# Substitutions in an Antibody Fv against an NfeD-like C-terminal Domain

## The starting design and how it sits

The target is an NfeD-like C-terminal domain-containing protein from Actinomycetota. Every structure and every binding outcome discussed here is computed; none has been measured at the bench.

Target sequence: MTPTSPLGSQVPDDASQDLVGTIGWVTVPIVIGHPGEVVVPVRGGTEAFAAWSDEPVAKNTRVVVVECRTARSVSVSPLNLG

Starting design, an antibody Fv: VH: QVQLKQSGPGLVQPSQSLSITCTVSGFSHTNLKSHWVRQSPGKGLEWLGVILGGGKTFYNTPFTSRLSINKDNSKSQVFFKMNSLQSNDTAIYYCARGDTVGELAQEYWGQGTLVTVSA VL: DILLTQSPVILSVSPGERVSFSCRASQSVSKDLHWYQQRTNGSPRLLIKYASELDDGIPSRFSGSGSGTDFTLSINSVESEDIADYYCQQGLKFPSTFGAGTKLELK

This is the structural model for those sequences.
Amino acid sequence: MTPTSPLGSQVPDDASQDLVGTIGWVTVPIVIGHPGEVVVPVRGGTEAFAAWSDEPVAKNTRVVVVECRTARSVSVSPLNLG
Amino acid sequence: QVQLKQSGPGLVQPSQSLSITCTVSGFSHTNLKSHWVRQSPGKGLEWLGVILGGGKTFYNTPFTSRLSINKDNSKSQVFFKMNSLQSNDTAIYYCARGDTVGELAQEYWGQGTLVTVSA
Amino acid sequence: DILLTQSPVILSVSPGERVSFSCRASQSVSKDLHWYQQRTNGSPRLLIKYASELDDGIPSRFSGSGSGTDFTLSINSVESEDIADYYCQQGLKFPSTFGAGTKLELK
């Protein structure tokens, strides 16, 4: 079960696809049905993205980007459970 | 103390499937996660894929069409299956996992399963 | 994919010597670079995580340094039990990748 883009008006191009598989961390907690925020390394720096997940994810949790939704939003999965 | 123990066949005929089970002990009440890595003389250590604690999988691009990783948390087992093996798939296959803080470094490794694909 | 290039291929040293292993990444991996030891017939053993953090139980003669693209593993006084292959691994982005390794042998 993955969150869907509410508008879906644009398909991300090659730059957005480069984020899938990248490891970042949560800066604003993610709850089901409401996005949080993650910070992801991009081009030698970091950028913030709106973030959705199939499960709640606490602040400072390491995550992996599983899908690029728009140019500024991603779906993520947490790495710290196990 | 955490241990990863692997089982599965060592000799595989071309075009057949490989199945390896990784059994985790020394943890209790945990969502299983496991990376899979193989090692061959020609390509060294090669990351194949991962199943995360929540069940999401990532597969390295060359393997996406023939690799499947699944798990059963109640049995403490992770299942690795790869289809359509050829001779260049001969390698030692490992399950591995990181510490609870991150998936980035693999703290624990199985003993390895030598898989030989006859020519 | 992020390529890791290890050099040299083989290090030949006498016991007690200091040795250094190099790993260079094709793009910045920040500090998400990890080092493993693999002895003959053994599984990889984590030595250093996040460039410089010794894993539990690893002797203090091992150390790691670097950030970005250039990383070094050092053994300040080689012992016979250190004869092994040494690999670097980046964990910043899937697919995770490994260097081709450096073999440490005694003269």

Residues with the prefix H: or L: belong to the binder's heavy or light chain, and those without a prefix belong to the target. Numbering runs sequentially along each chain as shown, not by an antibody scheme.

The heavy chain covers the target's C-terminal tail and neighbouring strands. In CDR-H1, the side chain of H:K33 hydrogen-bonds to the backbone of L79 and lies against L81 and G82. In CDR-H2, H:L52 rests on L79, H:K56 on V66, and H:F58 on V64 and V66. In CDR-H3, H:R97 hydrogen-bonds to the backbone of G82, H:E103 meets L79, and H:L104 contacts I23 and R62. The light chain follows the G21–I23 strand: L:L92 and L:F94 pair with it backbone to backbone, and the side chain of L:K93 reaches the backbone of D18. L:D32 forms a salt bridge with R62.

## H:K56A

This mutant shortens a CDR-H2 lysine to alanine. The substitution is predicted to be harmful, and the parent is kept. H:K56 lies against V66, whereas the model gives H:A56 no reliable placement. The likely reason is size: alanine lacks the long chain that covers the valine. As the only change, it can be held responsible for the predicted loss.

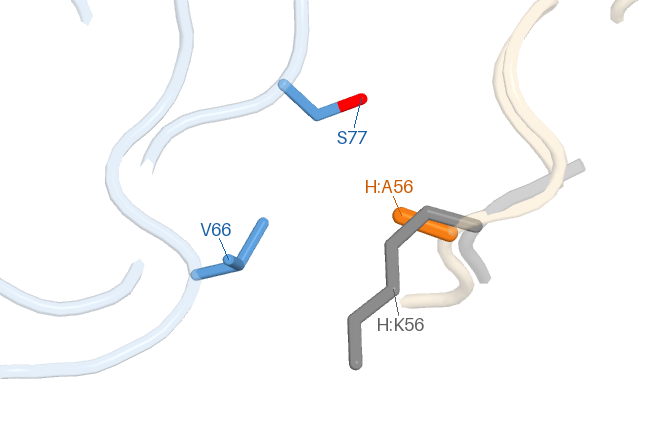
Close-up of H:K56A, with the old side chain in gray, the new one in orange and the target's V66 and S77 in blue. These views use one predicted model apiece and draw its polar contacts as dashes; the description keeps to bonds found in a majority of the models.

## H:N31M and H:F58G

One substitution falls in CDR-H1 and the other in CDR-H2. Together they are inferior to the parent by the score, and neither is carried forward. In the parent, H:N31 only grazes L81 and G82, while the ring of H:F58 covers V64 and V66. Neither new residue is placed with confidence. Glycine has no side chain to cover the valines, which may account for much of the loss, but the pair is not separated.

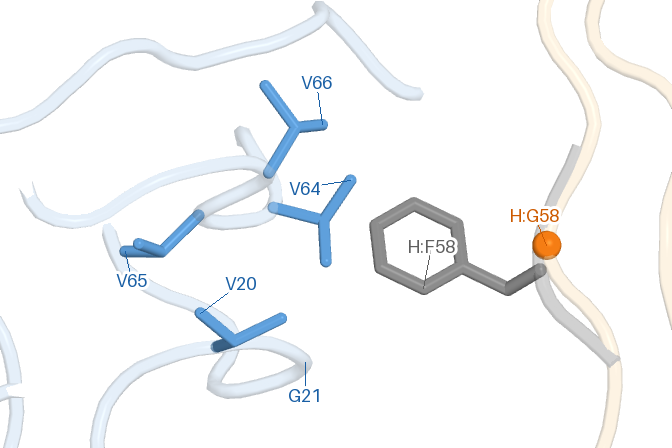
Close-up of H:F58G, laid onto the earlier design's pose, with the target's V20, G21, V64, V65 and V66.

## H:T100G and H:G102N

Both substitutions lie in CDR-H3. The mutant is superior by the score and becomes the new parent. H:T100 brushes N80, and H:G100 touches the tail just as lightly, from L79 to G82. The clearer change is at 102, where glycine makes no steady contact but asparagine rests on R62. A polar side chain plausibly suits this charged neighbour, though the two effects cannot be divided.

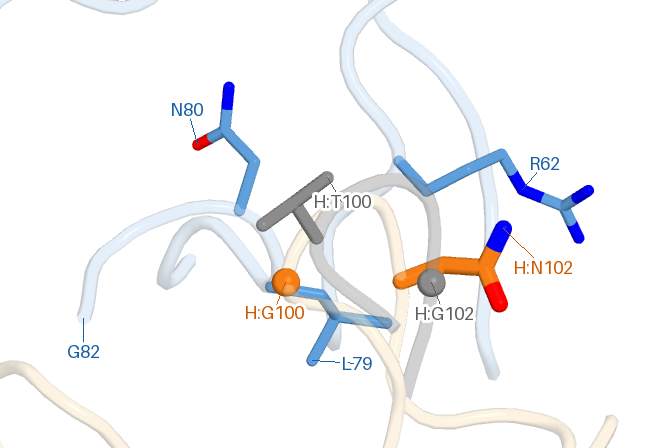
Close-up of H:T100G and H:G102N, with the target's R62, L79, N80 and G82.

## H:G54I and L:K93S

Here a CDR-H2 glycine becomes isoleucine and a CDR-L3 lysine becomes serine. Predicted affinity is far lower, and the parent stands. H:G54 has only a glancing contact with L81, but L:K93 hydrogen-bonds to the backbone of D18 and lies along T22. Neither replacement has a dependable pose. Serine is probably too short to replace lysine's reach, although the isoleucine may also contribute.

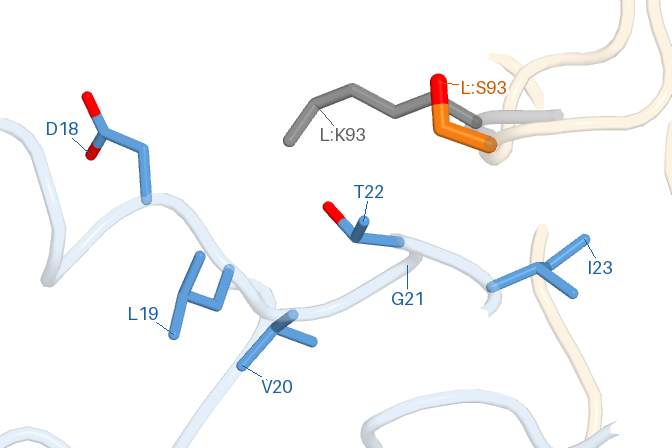
Close-up of L:K93S, with the target's D18, L19, V20, G21, T22 and I23.

## H:H29N and L:F94S

This mutant alters CDR-H1 and the centre of the light chain's contact in CDR-L3. It is predicted to be strongly harmful and is set aside. H:H29 has no steady target contact. L:F94, by contrast, pairs through its backbone with G21 and covers G21, I23 and V64 with its ring. Neither new residue is confidently placed. A small, polar serine would be expected to cover this nonpolar patch poorly, but the double change leaves the cause open.

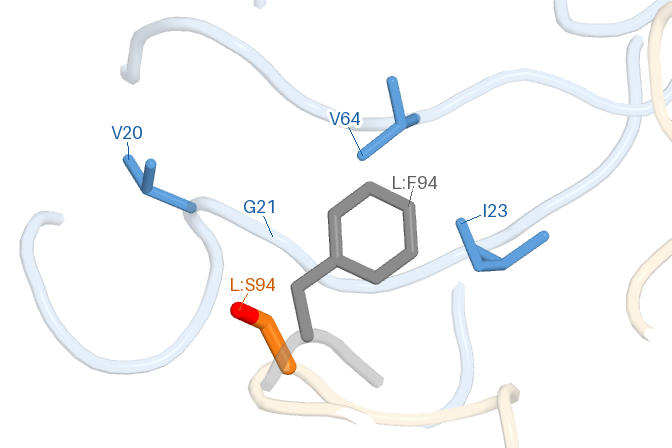
Close-up of L:F94S, laid onto the earlier design's pose, with the target's V20, G21, I23 and V64.

## H:K56R and L:L92Q

The CDR-H2 lysine becomes arginine, and a CDR-L3 leucine becomes glutamine. The pair is predicted to be helpful, so both substitutions enter the parent. In the current parent, H:K56 contacts M1 and V66 and forms a salt bridge with D54. H:R56 keeps the salt bridge and the V66 contact, gives up M1 and adds a hydrogen bond to S77. L:Q92 retains the backbone pairing with I23 and the contact with P41, and its side chain also bonds to the backbone of I23. Added polar contacts at both sites may explain the gain, whose shares remain unknown.

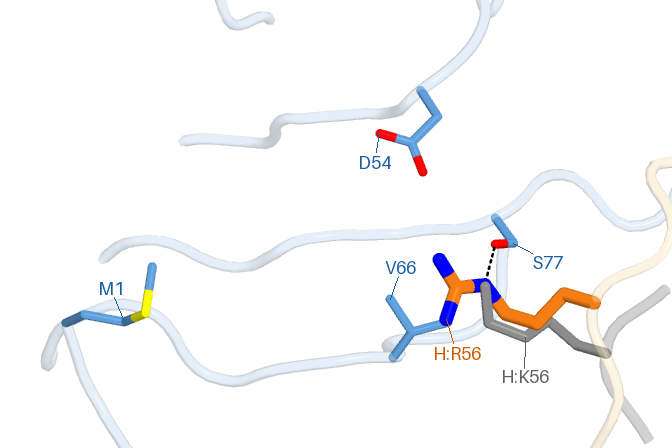
Close-up of H:K56R, with the target's M1, D54, V66 and S77.

## H:R56L and L:Q92Y

The same two positions change again, to leucine and tyrosine. This mutant is far inferior by the score, and the parent remains. H:R56 holds D54 by charge, bonds to S77 and covers V66; L:Q92 bonds to I23 and rests on P41. Neither replacement is modelled with confidence. Leucine cannot form a salt bridge with D54, a likely part of the cost, but tyrosine's share is unresolved.

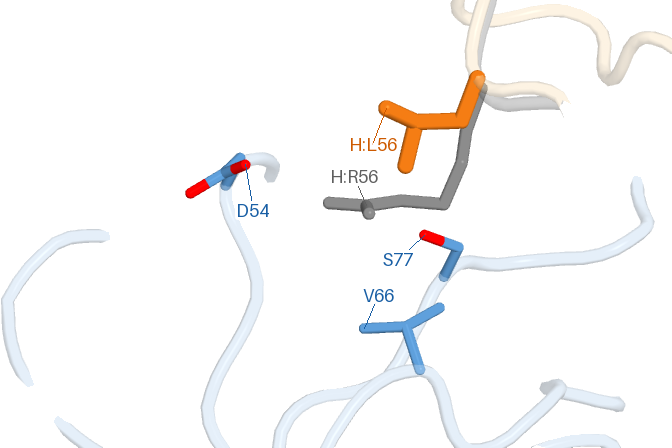
Close-up of H:R56L, laid onto the earlier design's pose, with the target's D54, V66 and S77.

## H:K33M

This single substitution exchanges a CDR-H1 lysine for methionine. Predicted affinity is higher, and the mutant becomes the parent. The lysine's side-chain hydrogen bond to the backbone of L79 disappears. In its place, the methionine side chain lies against L79 while its backbone bonds to N80. Nearby, H:N31 and H:G53 gain backbone pairings with L81 and L79, and H:L32 now meets N80. A nonpolar side chain plausibly suits the leucine better than a charged one.

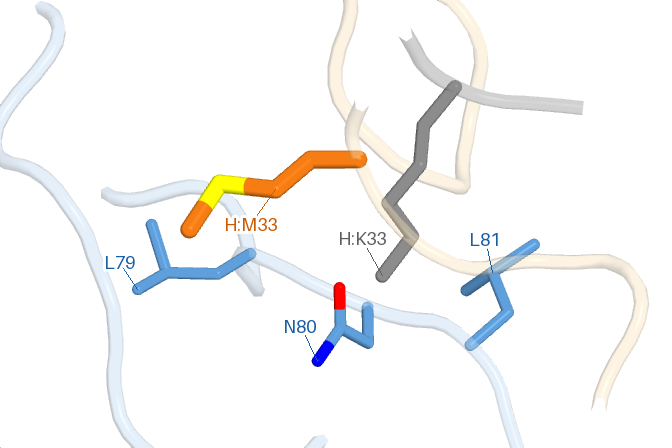
Close-up of H:K33M, with the target's L79, N80 and L81.

## H:G53L and L:Q92W

Leucine enters CDR-H2 and tryptophan enters CDR-L3. The result is predicted to be harmful, and the parent is retained. H:L53 gains contact with N80 and L81 but loses glycine's backbone pairing with L79. L:W92 still rests on P41 but loses both hydrogen bonds to I23. The whole pose shifts: H:F58 gains V20 and G21, while H:N31 loses L81 and H:L32 loses N80. The bulkier side chains probably disturb the fit, though which matters more is unclear.

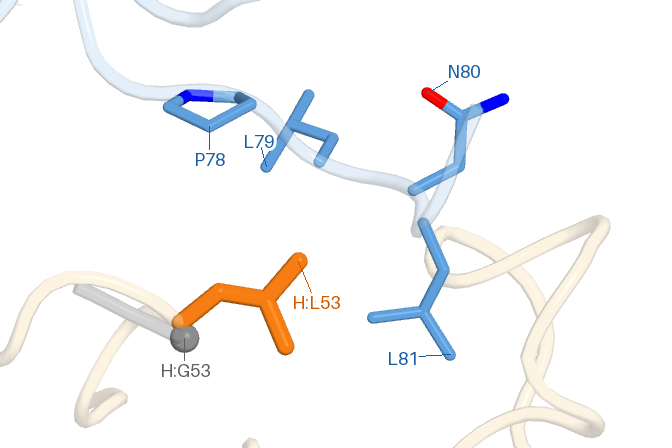
Close-up of H:G53L, with the old binder laid onto the new pose and the target's P78, L79, N80 and L81.

## L:Y50V and L:F94Y

Both substitutions are in the light chain, in CDR-L2 and CDR-L3. They are predicted to be nearly neutral, and the parent is not replaced. L:Y50 merely skims R62, and L:V50 has no steady contact. L:Y94 keeps all the contacts of phenylalanine, including the backbone pairing with G21, and adds L7. Its retained aromatic ring may explain why little changes. Contacts around the target's tail are also rearranged, with some gained and others lost.

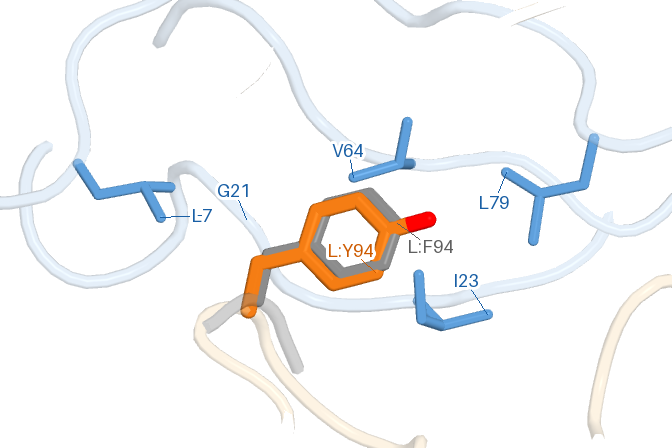
Close-up of L:F94Y, with the old binder laid onto the new pose and the target's L7, G21, I23, V64 and L79.

## H:L32Y and L:K93Y

Tyrosine replaces a CDR-H1 leucine and the CDR-L3 lysine. The mutant is inferior by the score and is not carried forward. H:L32 rests on N80, but H:Y32 finds no steady contact. L:Y93 still covers T22 but lacks lysine's hydrogen bond to the backbone of D18. The tail also loses its pairing with H:N31 and its bond from the backbone of H:M33. These losses may outweigh a new H:N102 bond to N80, but the responsible substitution cannot be identified.

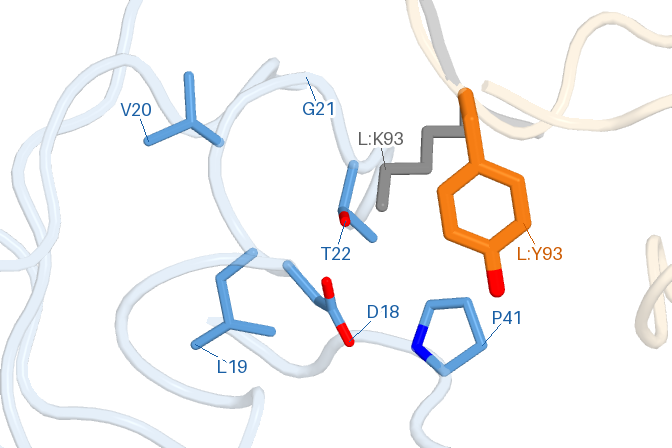
Close-up of L:K93Y, with the target's D18, L19, V20, G21, T22 and P41.

## H:L104T and L:Y50K

A CDR-H3 leucine becomes threonine, and the CDR-L2 tyrosine becomes lysine. Predicted affinity is essentially unchanged, and the parent is kept. H:L104 covers I23, R62 and L79, which H:T104 only skims. L:Y50 has a marginal contact with R62, and L:K50 has none that is steady. The weaker contacts do not explain the even score.

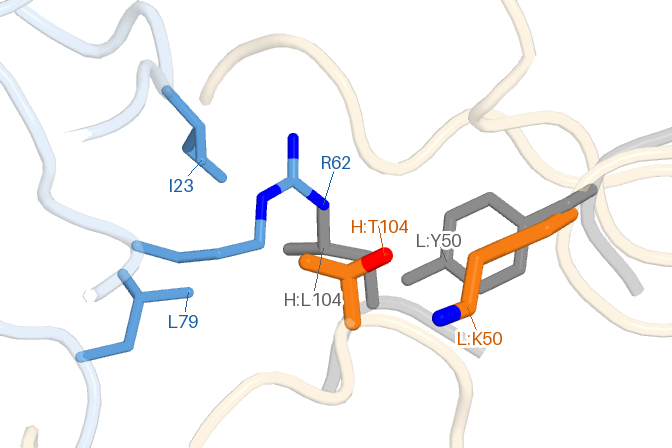
Close-up of H:L104T and L:Y50K, with the target's I23, R62 and L79.

## H:L104Y and L:G91S

Position 104 now receives tyrosine, while a CDR-L3 glycine becomes serine. The pair is superior by the score and is adopted as the parent. H:Y104 covers the same three residues as leucine: I23, R62 and L79. L:S91 grazes I23 just as L:G91 does. Elsewhere, H:N102 gains T61, and the backbone of H:E103 bonds to N80. The larger aromatic side chain may strengthen the packing, but serine's part is not isolated.

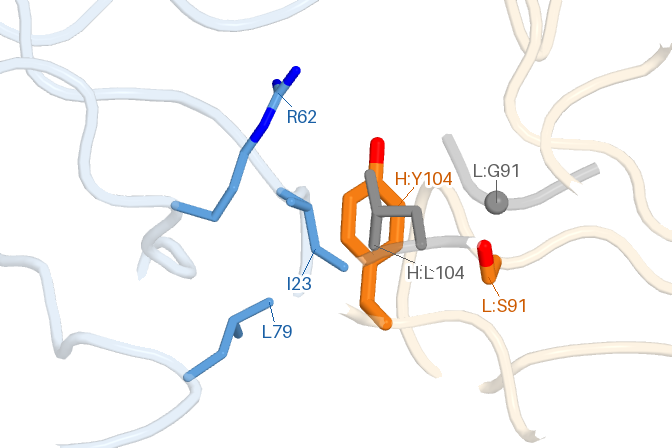
Close-up of H:L104Y and L:G91S, with the target's I23, R62 and L79.

## H:L32Q and H:G100L

These substitutions affect CDR-H1 and CDR-H3. Together they are predicted to be harmful, so the parent is unchanged. H:Q32 remains against N80, as leucine does. H:G100 bonds to N80 through its backbone, whereas H:L100 makes no steady contact. Leucine's added bulk may prevent that close approach, although glutamine cannot be cleared.

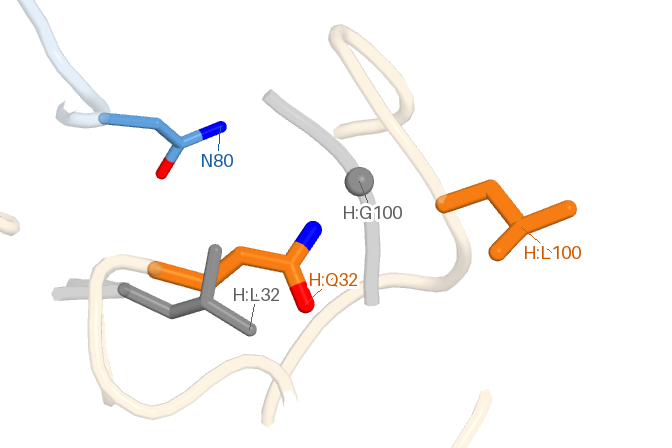
Close-up of H:L32Q and H:G100L, with the target's N80.

## H:G53P and L:K93Y

Proline replaces the CDR-H2 glycine, again alongside tyrosine at L:93. Predicted affinity is far lower, and the parent stands. H:P53 packs against L79 and L81 but loses the backbone pairing with L79. L:Y93 keeps T22 but not the bond to D18. H:N31, H:L32 and H:M33 also lose tail contacts, while L:D32 regains its salt bridge with R62. The lost hydrogen bonds are a plausible cause, shared between the substitutions in unknown proportion.

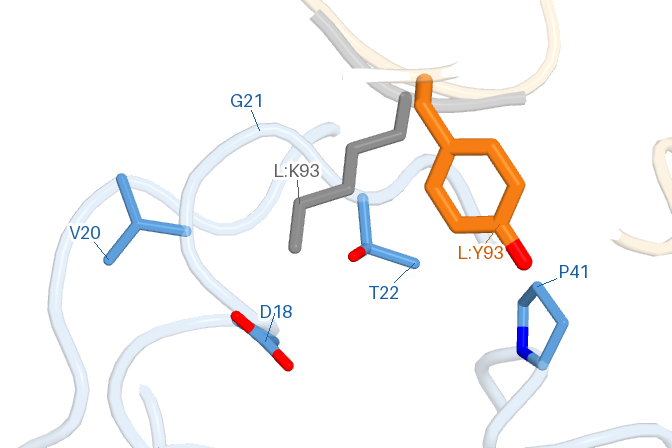
Close-up of L:K93Y, with the target's D18, V20, G21, T22 and P41.

## The final design

The overall best is the mutant that introduces H:L104Y and L:G91S. It also carries H:K33M, H:K56R, H:T100G, H:G102N and L:L92Q, and is predicted to be far superior to the starting design.

Final design: VH: QVQLKQSGPGLVQPSQSLSITCTVSGFSHTNLMSHWVRQSPGKGLEWLGVILGGGRTFYNTPFTSRLSINKDNSKSQVFFKMNSLQSNDTAIYYCARGDGVNEYAQEYWGQGTLVTVSA VL: DILLTQSPVILSVSPGERVSFSCRASQSVSKDLHWYQQRTNGSPRLLIKYASELDDGIPSRFSGSGSGTDFTLSINSVESEDIADYYCQQSQKFPSTFGAGTKLELK

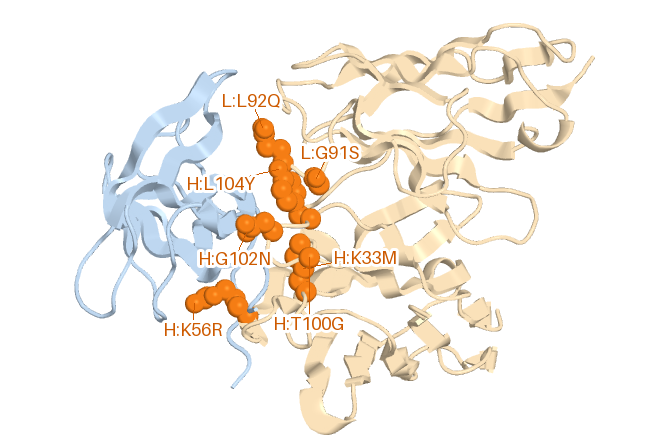
The whole final complex, with the target in pale blue, the binder in pale orange and the side chains that differ from the start as orange spheres.

## What this target wants from a binder

The predictions favor a heavy chain that follows the target's tail closely, from L79 to L81. Position H:33 should be nonpolar, as the isolated methionine substitution supports. H:53 and H:100 seem best left as glycine, since every larger residue tried there accompanies a loss, though always with a partner. H:L32 is likewise worth keeping, with the same doubt.

At H:56, the predictions favor a long, positively charged side chain that can cover V66 and reach D54. Alanine is harmful on its own, and leucine fails in combination. H:58 probably needs its aromatic ring over V64 and V66. H:104 tolerates different sizes, with tyrosine in the best design, while asparagine at H:102 suits the surface around R62.

On the light chain, L:94 should stay aromatic: tyrosine is accepted, whereas serine accompanies a large loss. Lysine at L:93 reaches the backbone of D18, and no replacement tried there comes with a gain. Glutamine at L:92 appears preferable to bulky aromatics, while L:50 seems to matter little. Overall, the predictions advise against shortening the side chains that cover V64 and V66, removing the charge opposite D54, or trading backbone pairing along the tail for bulk.